Mutating a minibinder against a phage ABA sandwich domain

A site that mixes an exposed strand edge, nonpolar side chains and charged groups poses a chemical problem: a binder must cover the greasy surface while compensating the polar groups that it strips of water. The target here, a phage ABA sandwich domain-containing protein from Paenibacillus, presented such a site across its helices, strands and loops. All structures and binding changes described below were predicted by computation, and none was observed in an experiment.

Target sequence: MRTDEIVDKWRSMTLRERDVWVAEVIFGYKTFGQFYTPEGVRVLIPCYTTLYCRDVLKVMPGELYIYRCGDDSVYVASFGQSAEEYCLECGENSFDVHYQGESNTLEDAICLAAMIAKLRTVID

Starting binder, 93 residues: NKLQKLLEALARLLDDEDDDFDLDALFAIAAAVDDDDDDDFSLSLYIYDADGELIFSNKKLPPKKRRRHQRFIKRHKPKKNPKFFIFLYFRNQ

Backbone model:
């Protein structure tokens, strides 16, 4: 998916719909409504966008960069690796890989950035 | 939930317009996350102010990594002048 498509879909979702999508994409769970069945036991999908953002952080590789835009009260989270090689064409480090998510809460921004990182880099 | 408390502290730091940053409280929270045996992860946390100066570090910061953070901040500086830039790393030891 393109980043714009991921963002548009995310913004059309409720927080619980986002949590379910995180479970499917980031954790690979097969979901049934708001549940998944580890070891045959029905378990409620964690609230990744609020109380369980930590589970996303523990499984996401790479660097996490965070800041907030004061005027809009928007948190920005970005996963990726900064390019360490100089690009002769642009005169700057041009090989940065960034998966940036923006939201009114830090946890939601982190989850969105993680979704972008997973959905943009899934090759298989 | 030690890591969730860290995220809440970072969000409060980013949201705070005029208050002094409580570095001692943040250091204690970061240390508690780093000591969590259940996950066996190492937490590295680096915070830069709006001028790109390092104002918090819970681990050693090699000069190469500091320069990379500062180049990233300069290159990706947002239009709306954030007060702080946070770099956060989780690594399996």
């Amino acid at each position: 998916m393109r980043t714009d498509e991921i963002v548009d879909k995310w913004r059309s979702m409720t927080l619980r719909e986002r949590d379910v999508w995180v479970a499917e994409v980031i954790f690979g769970y097969k979901t049934f409504g708001q549940f998944y069945t580890p070891e045959g036991v029905r378990v409620l999908i964690p609230c990744y966008t609020t109380l369980y953002c930590r589970d996303v952080l523990k499984v996401m590789p790479g660097e996490l960069y965070i800041y907030r835009c004061g005027d809009d009260s928007v948190y920005v989270a970005s996963f990726g690796q900064s390019a360490e090689e100089y690009c002769l064409e642009c005169g700057e480090n041009s090989f940065d890989v960034h998966y940036q998510g923006e939201s009114n809460t830090l946890e939601d921004a982190i989850c969105l950035a993680a979704m972008i990182a997973k959905l943009r880099t899934v090759i298989d | 939930n030690k890591l969730q408390k860290l995220l809440e502290a970072l969000a409060r730091l980013l949201d705070d317009e005029d208050d002094d940053f409580d570095l001692d409280a943040l250091f204690a929270i970061a240390a508690a996350v780093d000591d969590d045996d259940d996950d066996d992860f190492s937490l590295s946390l680096y915070i830069y102010d709006a001028d790109g100066e390092l104002i918090f570090s819970n681990k050693k910061l090699p000069p190469k990594k500091r320069r990379r953070h500062q180049r990233f901040i300069k290159r990706h500086k947002p239009k709306k002048n954030p007060k702080f830039f946070i770099f956060l790393y989780f690594r399996n030891q």

The binder's first helix lay against target Cys53, Leu57 and Tyr75, its third strand ran alongside target Leu64 and Ile66, and its third helix faced target Glu63, Tyr65 and Tyr67. Each design was made from, and compared with, the best one so far, called the template.

1. I86P was predicted to be deleterious. Binder Ile86, in the third strand, had formed a backbone hydrogen bond with target Ile66. Proline still rested against that residue but lost the bond. Since proline has no amide hydrogen and fits strands poorly, disrupted pairing was the likely cause. The starting binder remained the template.

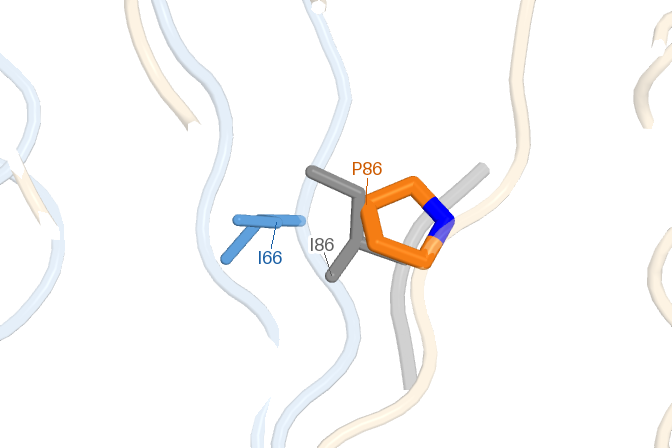
I86P beside target Ile66, with the old side chain in gray, the new one in orange and the target in blue. Each close-up shows one of several predicted models, with close polar atoms joined by dashes; the text counts only contacts that most of the models share.

2. I86L left computed binding about the same. Leucine preserved both the packing and the backbone hydrogen bond with target Ile66. Set beside the proline result, this suggested that an intact backbone mattered more here than the branching of the side chain. The template kept isoleucine.

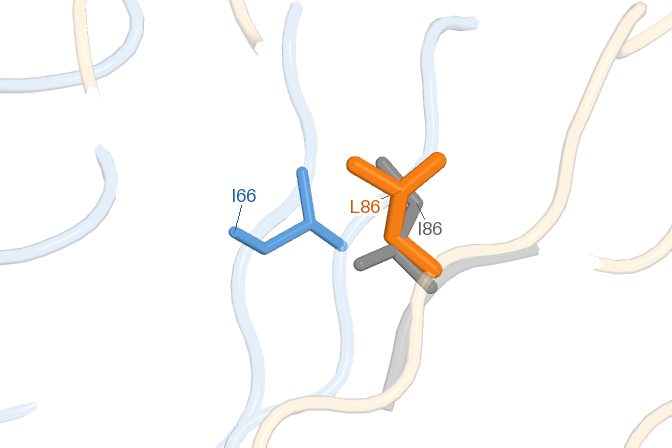
I86L next to target Ile66.

3. With P82V, computed binding went up. Valine, like proline, leaned on target Tyr67 from a binder loop. Elsewhere, binder His76 gained contact with the same ring, and binder Arg68 and Arg71 reached target Asp96, while binder Asp15 lost its packing against target Arg68. Removing proline's constraint may have let the neighboring helix settle against the target. This design became the template.

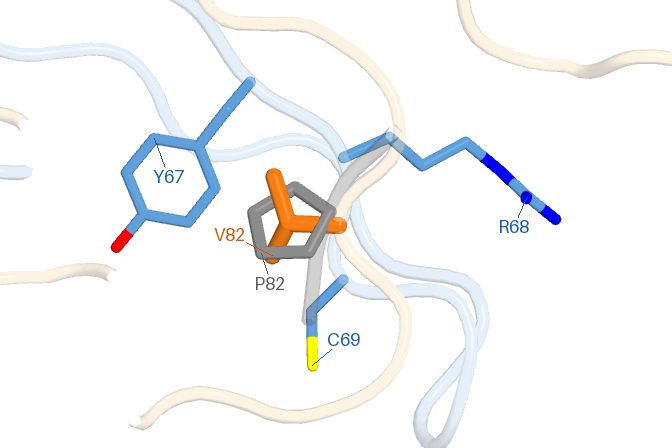
P82V with target Tyr67, Arg68 and Cys69.

4. L14F/L88F/F90L was predicted to be very harmful. In the first helix, binder Phe14 kept leucine's partners and added contacts with target Ile66 and Arg68. In the third strand, Phe88 stayed paired with target Leu64 but exchanged target Ile66 for Leu57, which binder Leu90 now only grazed. The salt bridge from binder Arg71 also disappeared. Redistributing bulk probably spoiled the nonpolar fit, although no single mutation could be blamed, and all were discarded.

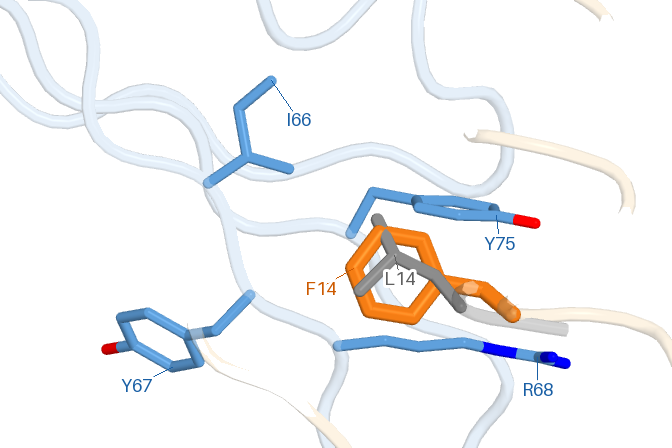
L14F among target Ile66, Tyr67, Arg68 and Tyr75.

5. N81R was neutral in the prediction. This binder loop position kept its backbone hydrogen bond with target Gly70 and acquired a salt bridge to target Asp71, while binder Arg68 lost its packing on target Asp96. Surface ion pairs often barely repay the cost of shedding water, which may explain the lack of gain. The template was unchanged.

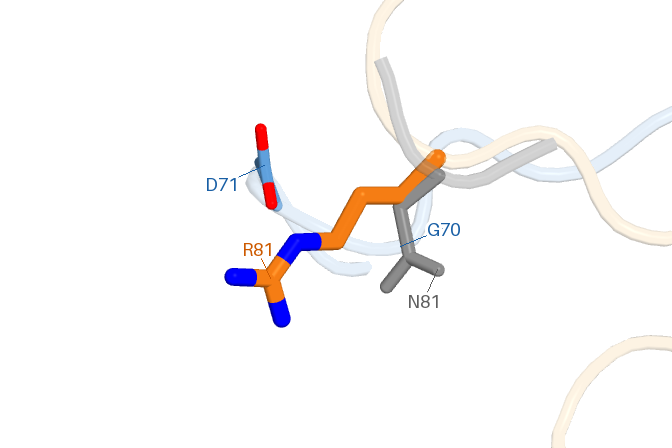
N81R near target Gly70 and Asp71.

6. Computed binding went down sharply with L14S/R75Y/L88Q. In the template, binder Leu14 had nestled against target Tyr67, Arg68 and Tyr75, and binder Leu88 against target Leu64 and Ile66, whereas Arg75 in the third helix hardly reached the target. The mutant could not be placed reliably, so its contacts were unknown. Making two nonpolar interface residues polar was a plausible cause, and the design was dropped.

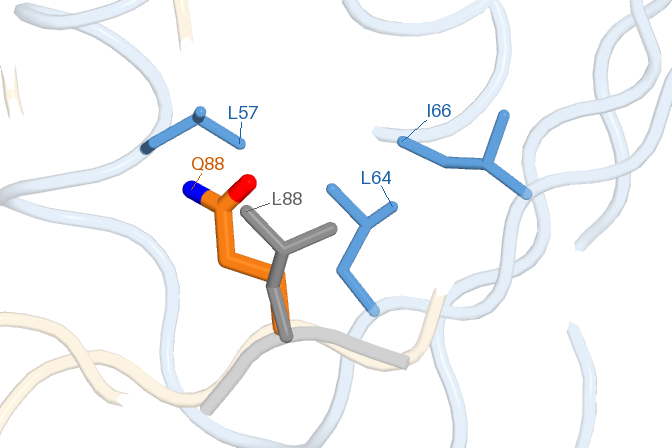
L88Q with target Leu57, Leu64 and Ile66.

7. K64N/H76I/K79Y, all in the binder's third helix, was predicted to be harmless. Ile76 still touched target Tyr67 but lacked histidine's hydrogen bond. Binder position 79 let go of that ring, and position 64 lost a marginal contact with target Glu84. These interactions seemed dispensable, though a new hydrogen bond from binder Asp15 to target Tyr75 may have compensated. None of the mutations was retained.

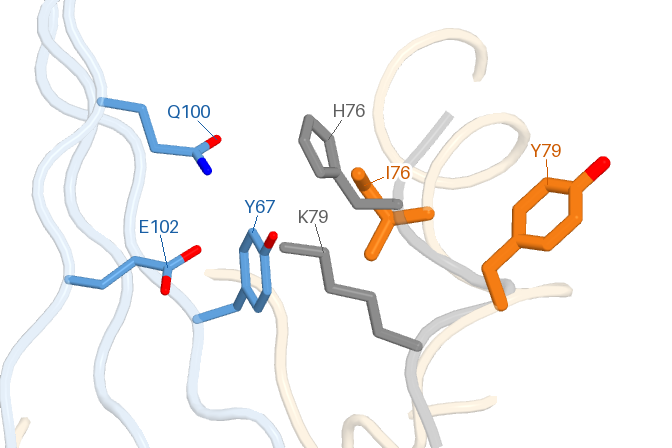
H76I/K79Y with target Tyr67, Gln100 and Glu102.

8. Q4M made little difference to computed binding. In the binder's first helix, Gln4 had hydrogen bonded to target Glu107 and the backbone of target Thr50. Methionine instead lay against target Leu51, Cys53, Arg54 and Glu107. Packing apparently replaced polar bonding at about equal value, and the template kept glutamine.

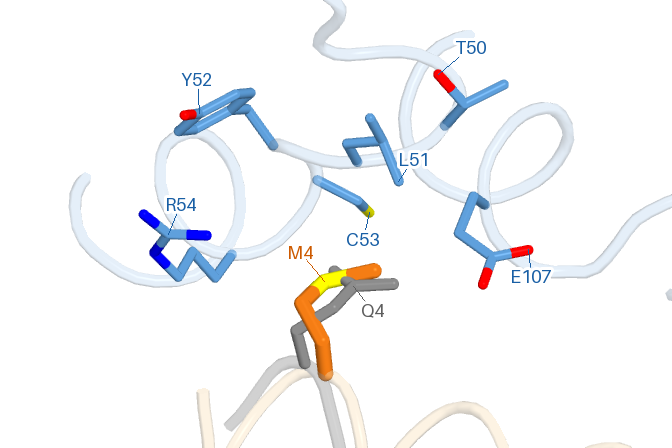
Q4M beside target Thr50 through Arg54 and Glu107.

9. R71G/F84L/L88I was predicted to be neutral. Binder Ile88 reproduced leucine's strand pairing and its contacts with target Leu64 and Ile66, consistent with a preference for a medium aliphatic side chain. Binder loop position 84 stayed peripheral. Gly71 gave up a salt bridge from the third helix to target Asp96, while binder His69 gained packing against target Glu63. The template stood.

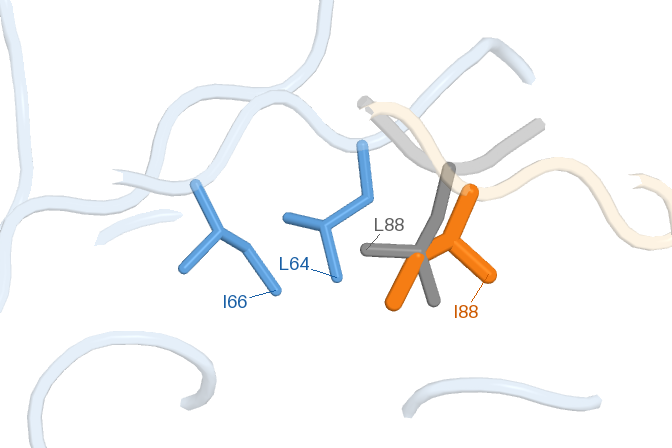
L88I against target Leu64 and Ile66.

10. N1S/D15A/H69Y was predicted to be beneficial. At the binder's amino terminus, Ser1 hydrogen bonded to target Arg54, which asparagine had only brushed. Ala15, in the first helix, replaced a salt bridge to target Arg68 with simple packing. Tyr69, in the third helix, kept histidine's hydrogen bond to target Glu63 and also lay against it. These closer fits may have outweighed lost contacts with target Asp96 and His98, but the credit could not be divided. All three mutations entered the template.

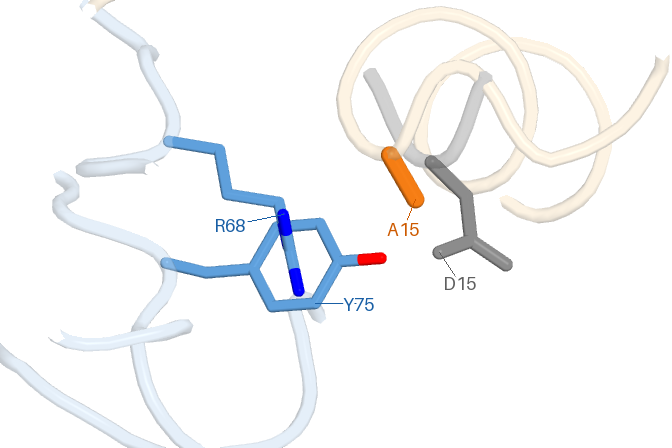
D15A with target Arg68 and Tyr75.

11. Computed binding held steady with K79R. Lysine, at the end of the binder's third helix, had scarcely reached target Asp71, and arginine found no lasting partner. The mutation conserved charge at a position that seemed to contribute little, and it was not kept.

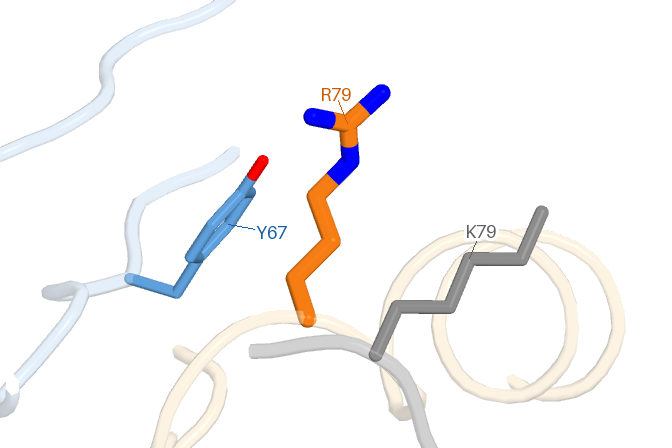
K79R shown with target Tyr67.

12. F41Y was predicted to be harmless. Either ring, projecting from the binder's first strand, only skimmed target Lys58, so the added hydroxyl probably had little to do. Binder Arg68 picked up contacts with target Ser82 and Asp96 without evident benefit. Phenylalanine stayed in the template.

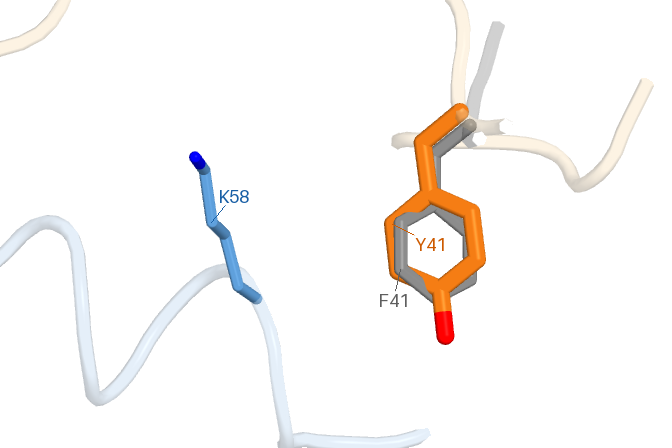
F41Y near target Lys58.

13. For K64R, the predicted effect was neutral. Lysine in the binder's third helix had no stable partner, and arginine came only just within reach of target Glu84, presumably too loosely to matter. A salt bridge also appeared between binder Arg68 and target Asp96, but the template was not replaced.

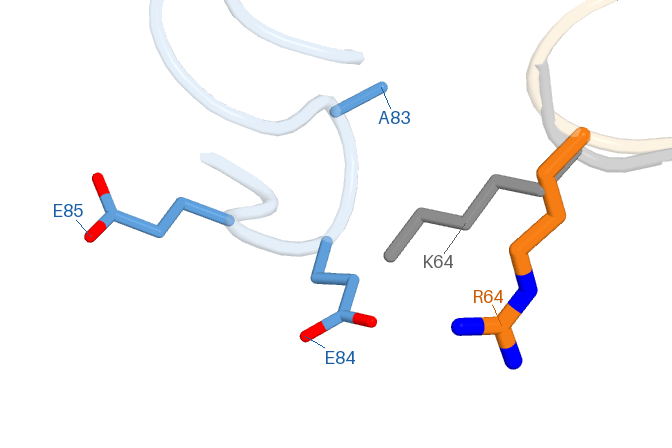
K64R with target Ala83, Glu84 and Glu85.

14. Q4K/F85Y/F87R sent computed binding down. Binder Lys4 lost glutamine's hydrogen bonds without methionine's broad packing. In the third strand, Tyr85 stayed on target Tyr67, while Arg87 still met target Tyr65 and added a salt bridge to target Glu63. The binder shifted, however, and its Lys65 and Tyr69 lost their bonds to that glutamate. Arginine may have competed for an already satisfied charge, though its effect was not isolated. The design was set aside.

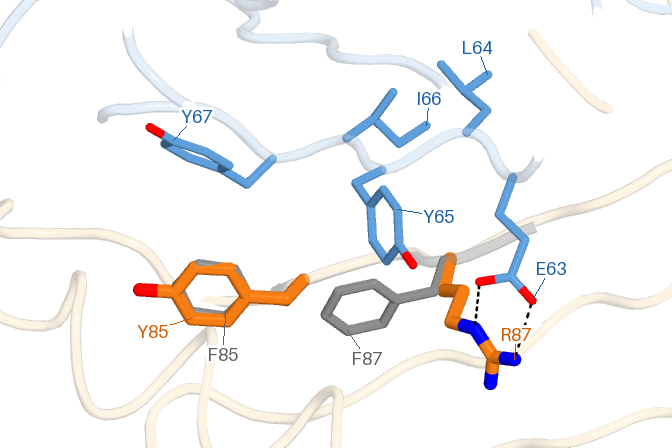
F85Y/F87R along target Glu63 through Tyr67.

15. L3Y/L7R/Y69F was predicted to be strongly deleterious. Binder Leu3 and Leu7 had covered the target helix around Cys53 and Leu57, and neither replacement held any steady contact. The binder moved, its Gln4 lost its partners, and its Phe69, lacking a hydroxyl, left target Glu63 for Tyr65. New contacts from binder Phe21 and Asp22 did not make up the loss. Bulk and charge on a nonpolar patch probably dislodged the first helix, although the missing hydroxyl could have contributed. The template was retained.

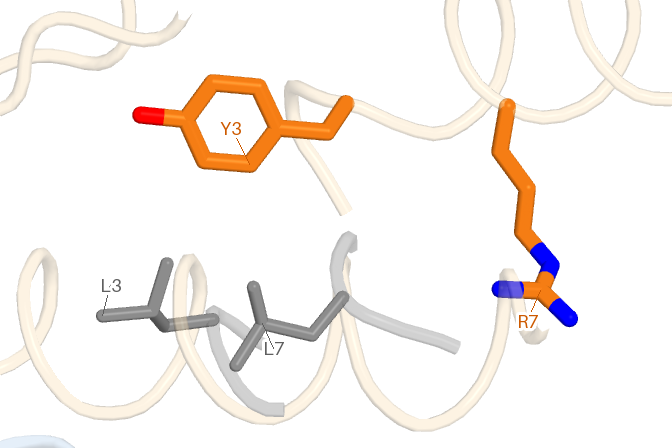
L3Y/L7R, with the old binder superimposed on the new pose and no target residue near enough to draw.

16. R67M left computed binding essentially unchanged. Neither arginine nor methionine at this position in the binder's third helix engaged the target steadily, which probably explained why removing the charge mattered little. The mutation was not adopted.

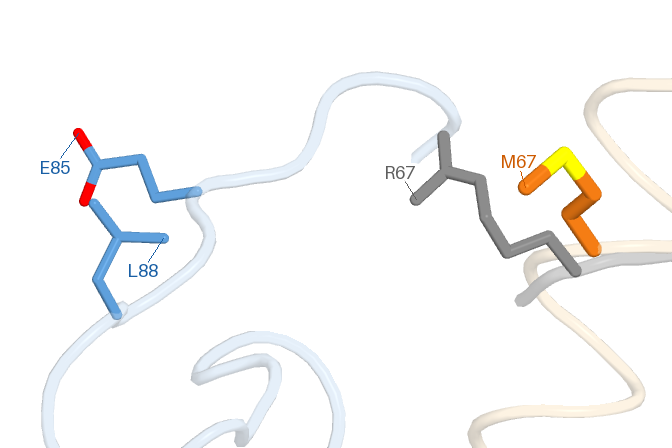
R67M shown with target Glu85 and Leu88.

The best binder overall was design 10, which carried N1S/D15A/H69Y/P82V. Its interface was modelled with confidence, and its computed binding was far better than that of the starting binder.

Final sequence: SKLQKLLEALARLLADEDDDFDLDALFAIAAAVDDDDDDDFSLSLYIYDADGELIFSNKKLPPKKRRRYQRFIKRHKPKKNVKFFIFLYFRNQ

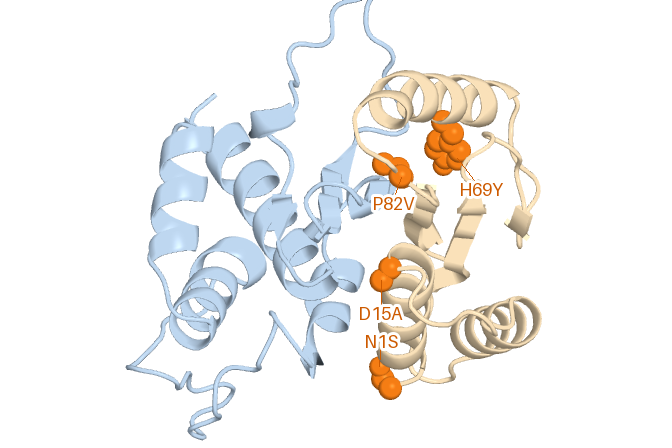
The final complex, with the target in pale blue, the binder in pale orange and side chains that differ from the start as orange spheres.

The predictions favored a binder that paired with the target's strand edge and covered the nonpolar surface beside it. Binder positions 86 and 88 supplied backbone hydrogen bonds to target Ile66 and Leu64, and each accepted leucine or isoleucine. Binder Leu3, Leu7 and Phe90 gathered around target Leu57, while binder Leu14 reached target Tyr67 and Tyr75. Binder phenylalanines 72, 85 and 87 covered target Tyr65 and Tyr67, with valine preferred to proline at nearby position 82. Around this core, the favored combination placed hydroxyl groups at binder positions 1 and 69, facing target Arg54 and Glu63, and a small alanine at 15.

The predictions disfavored proline in the pairing strand. They also disfavored combinations that put polar, charged or aromatic side chains in place of binder leucines 3, 7, 14 and 88, or positive charges at 4 and 87, although those mutations were tried only in groups. Extra salt bridges at the rim brought no computed gain, so preserving the paired backbone and the nonpolar fit appeared to matter more than adding charge.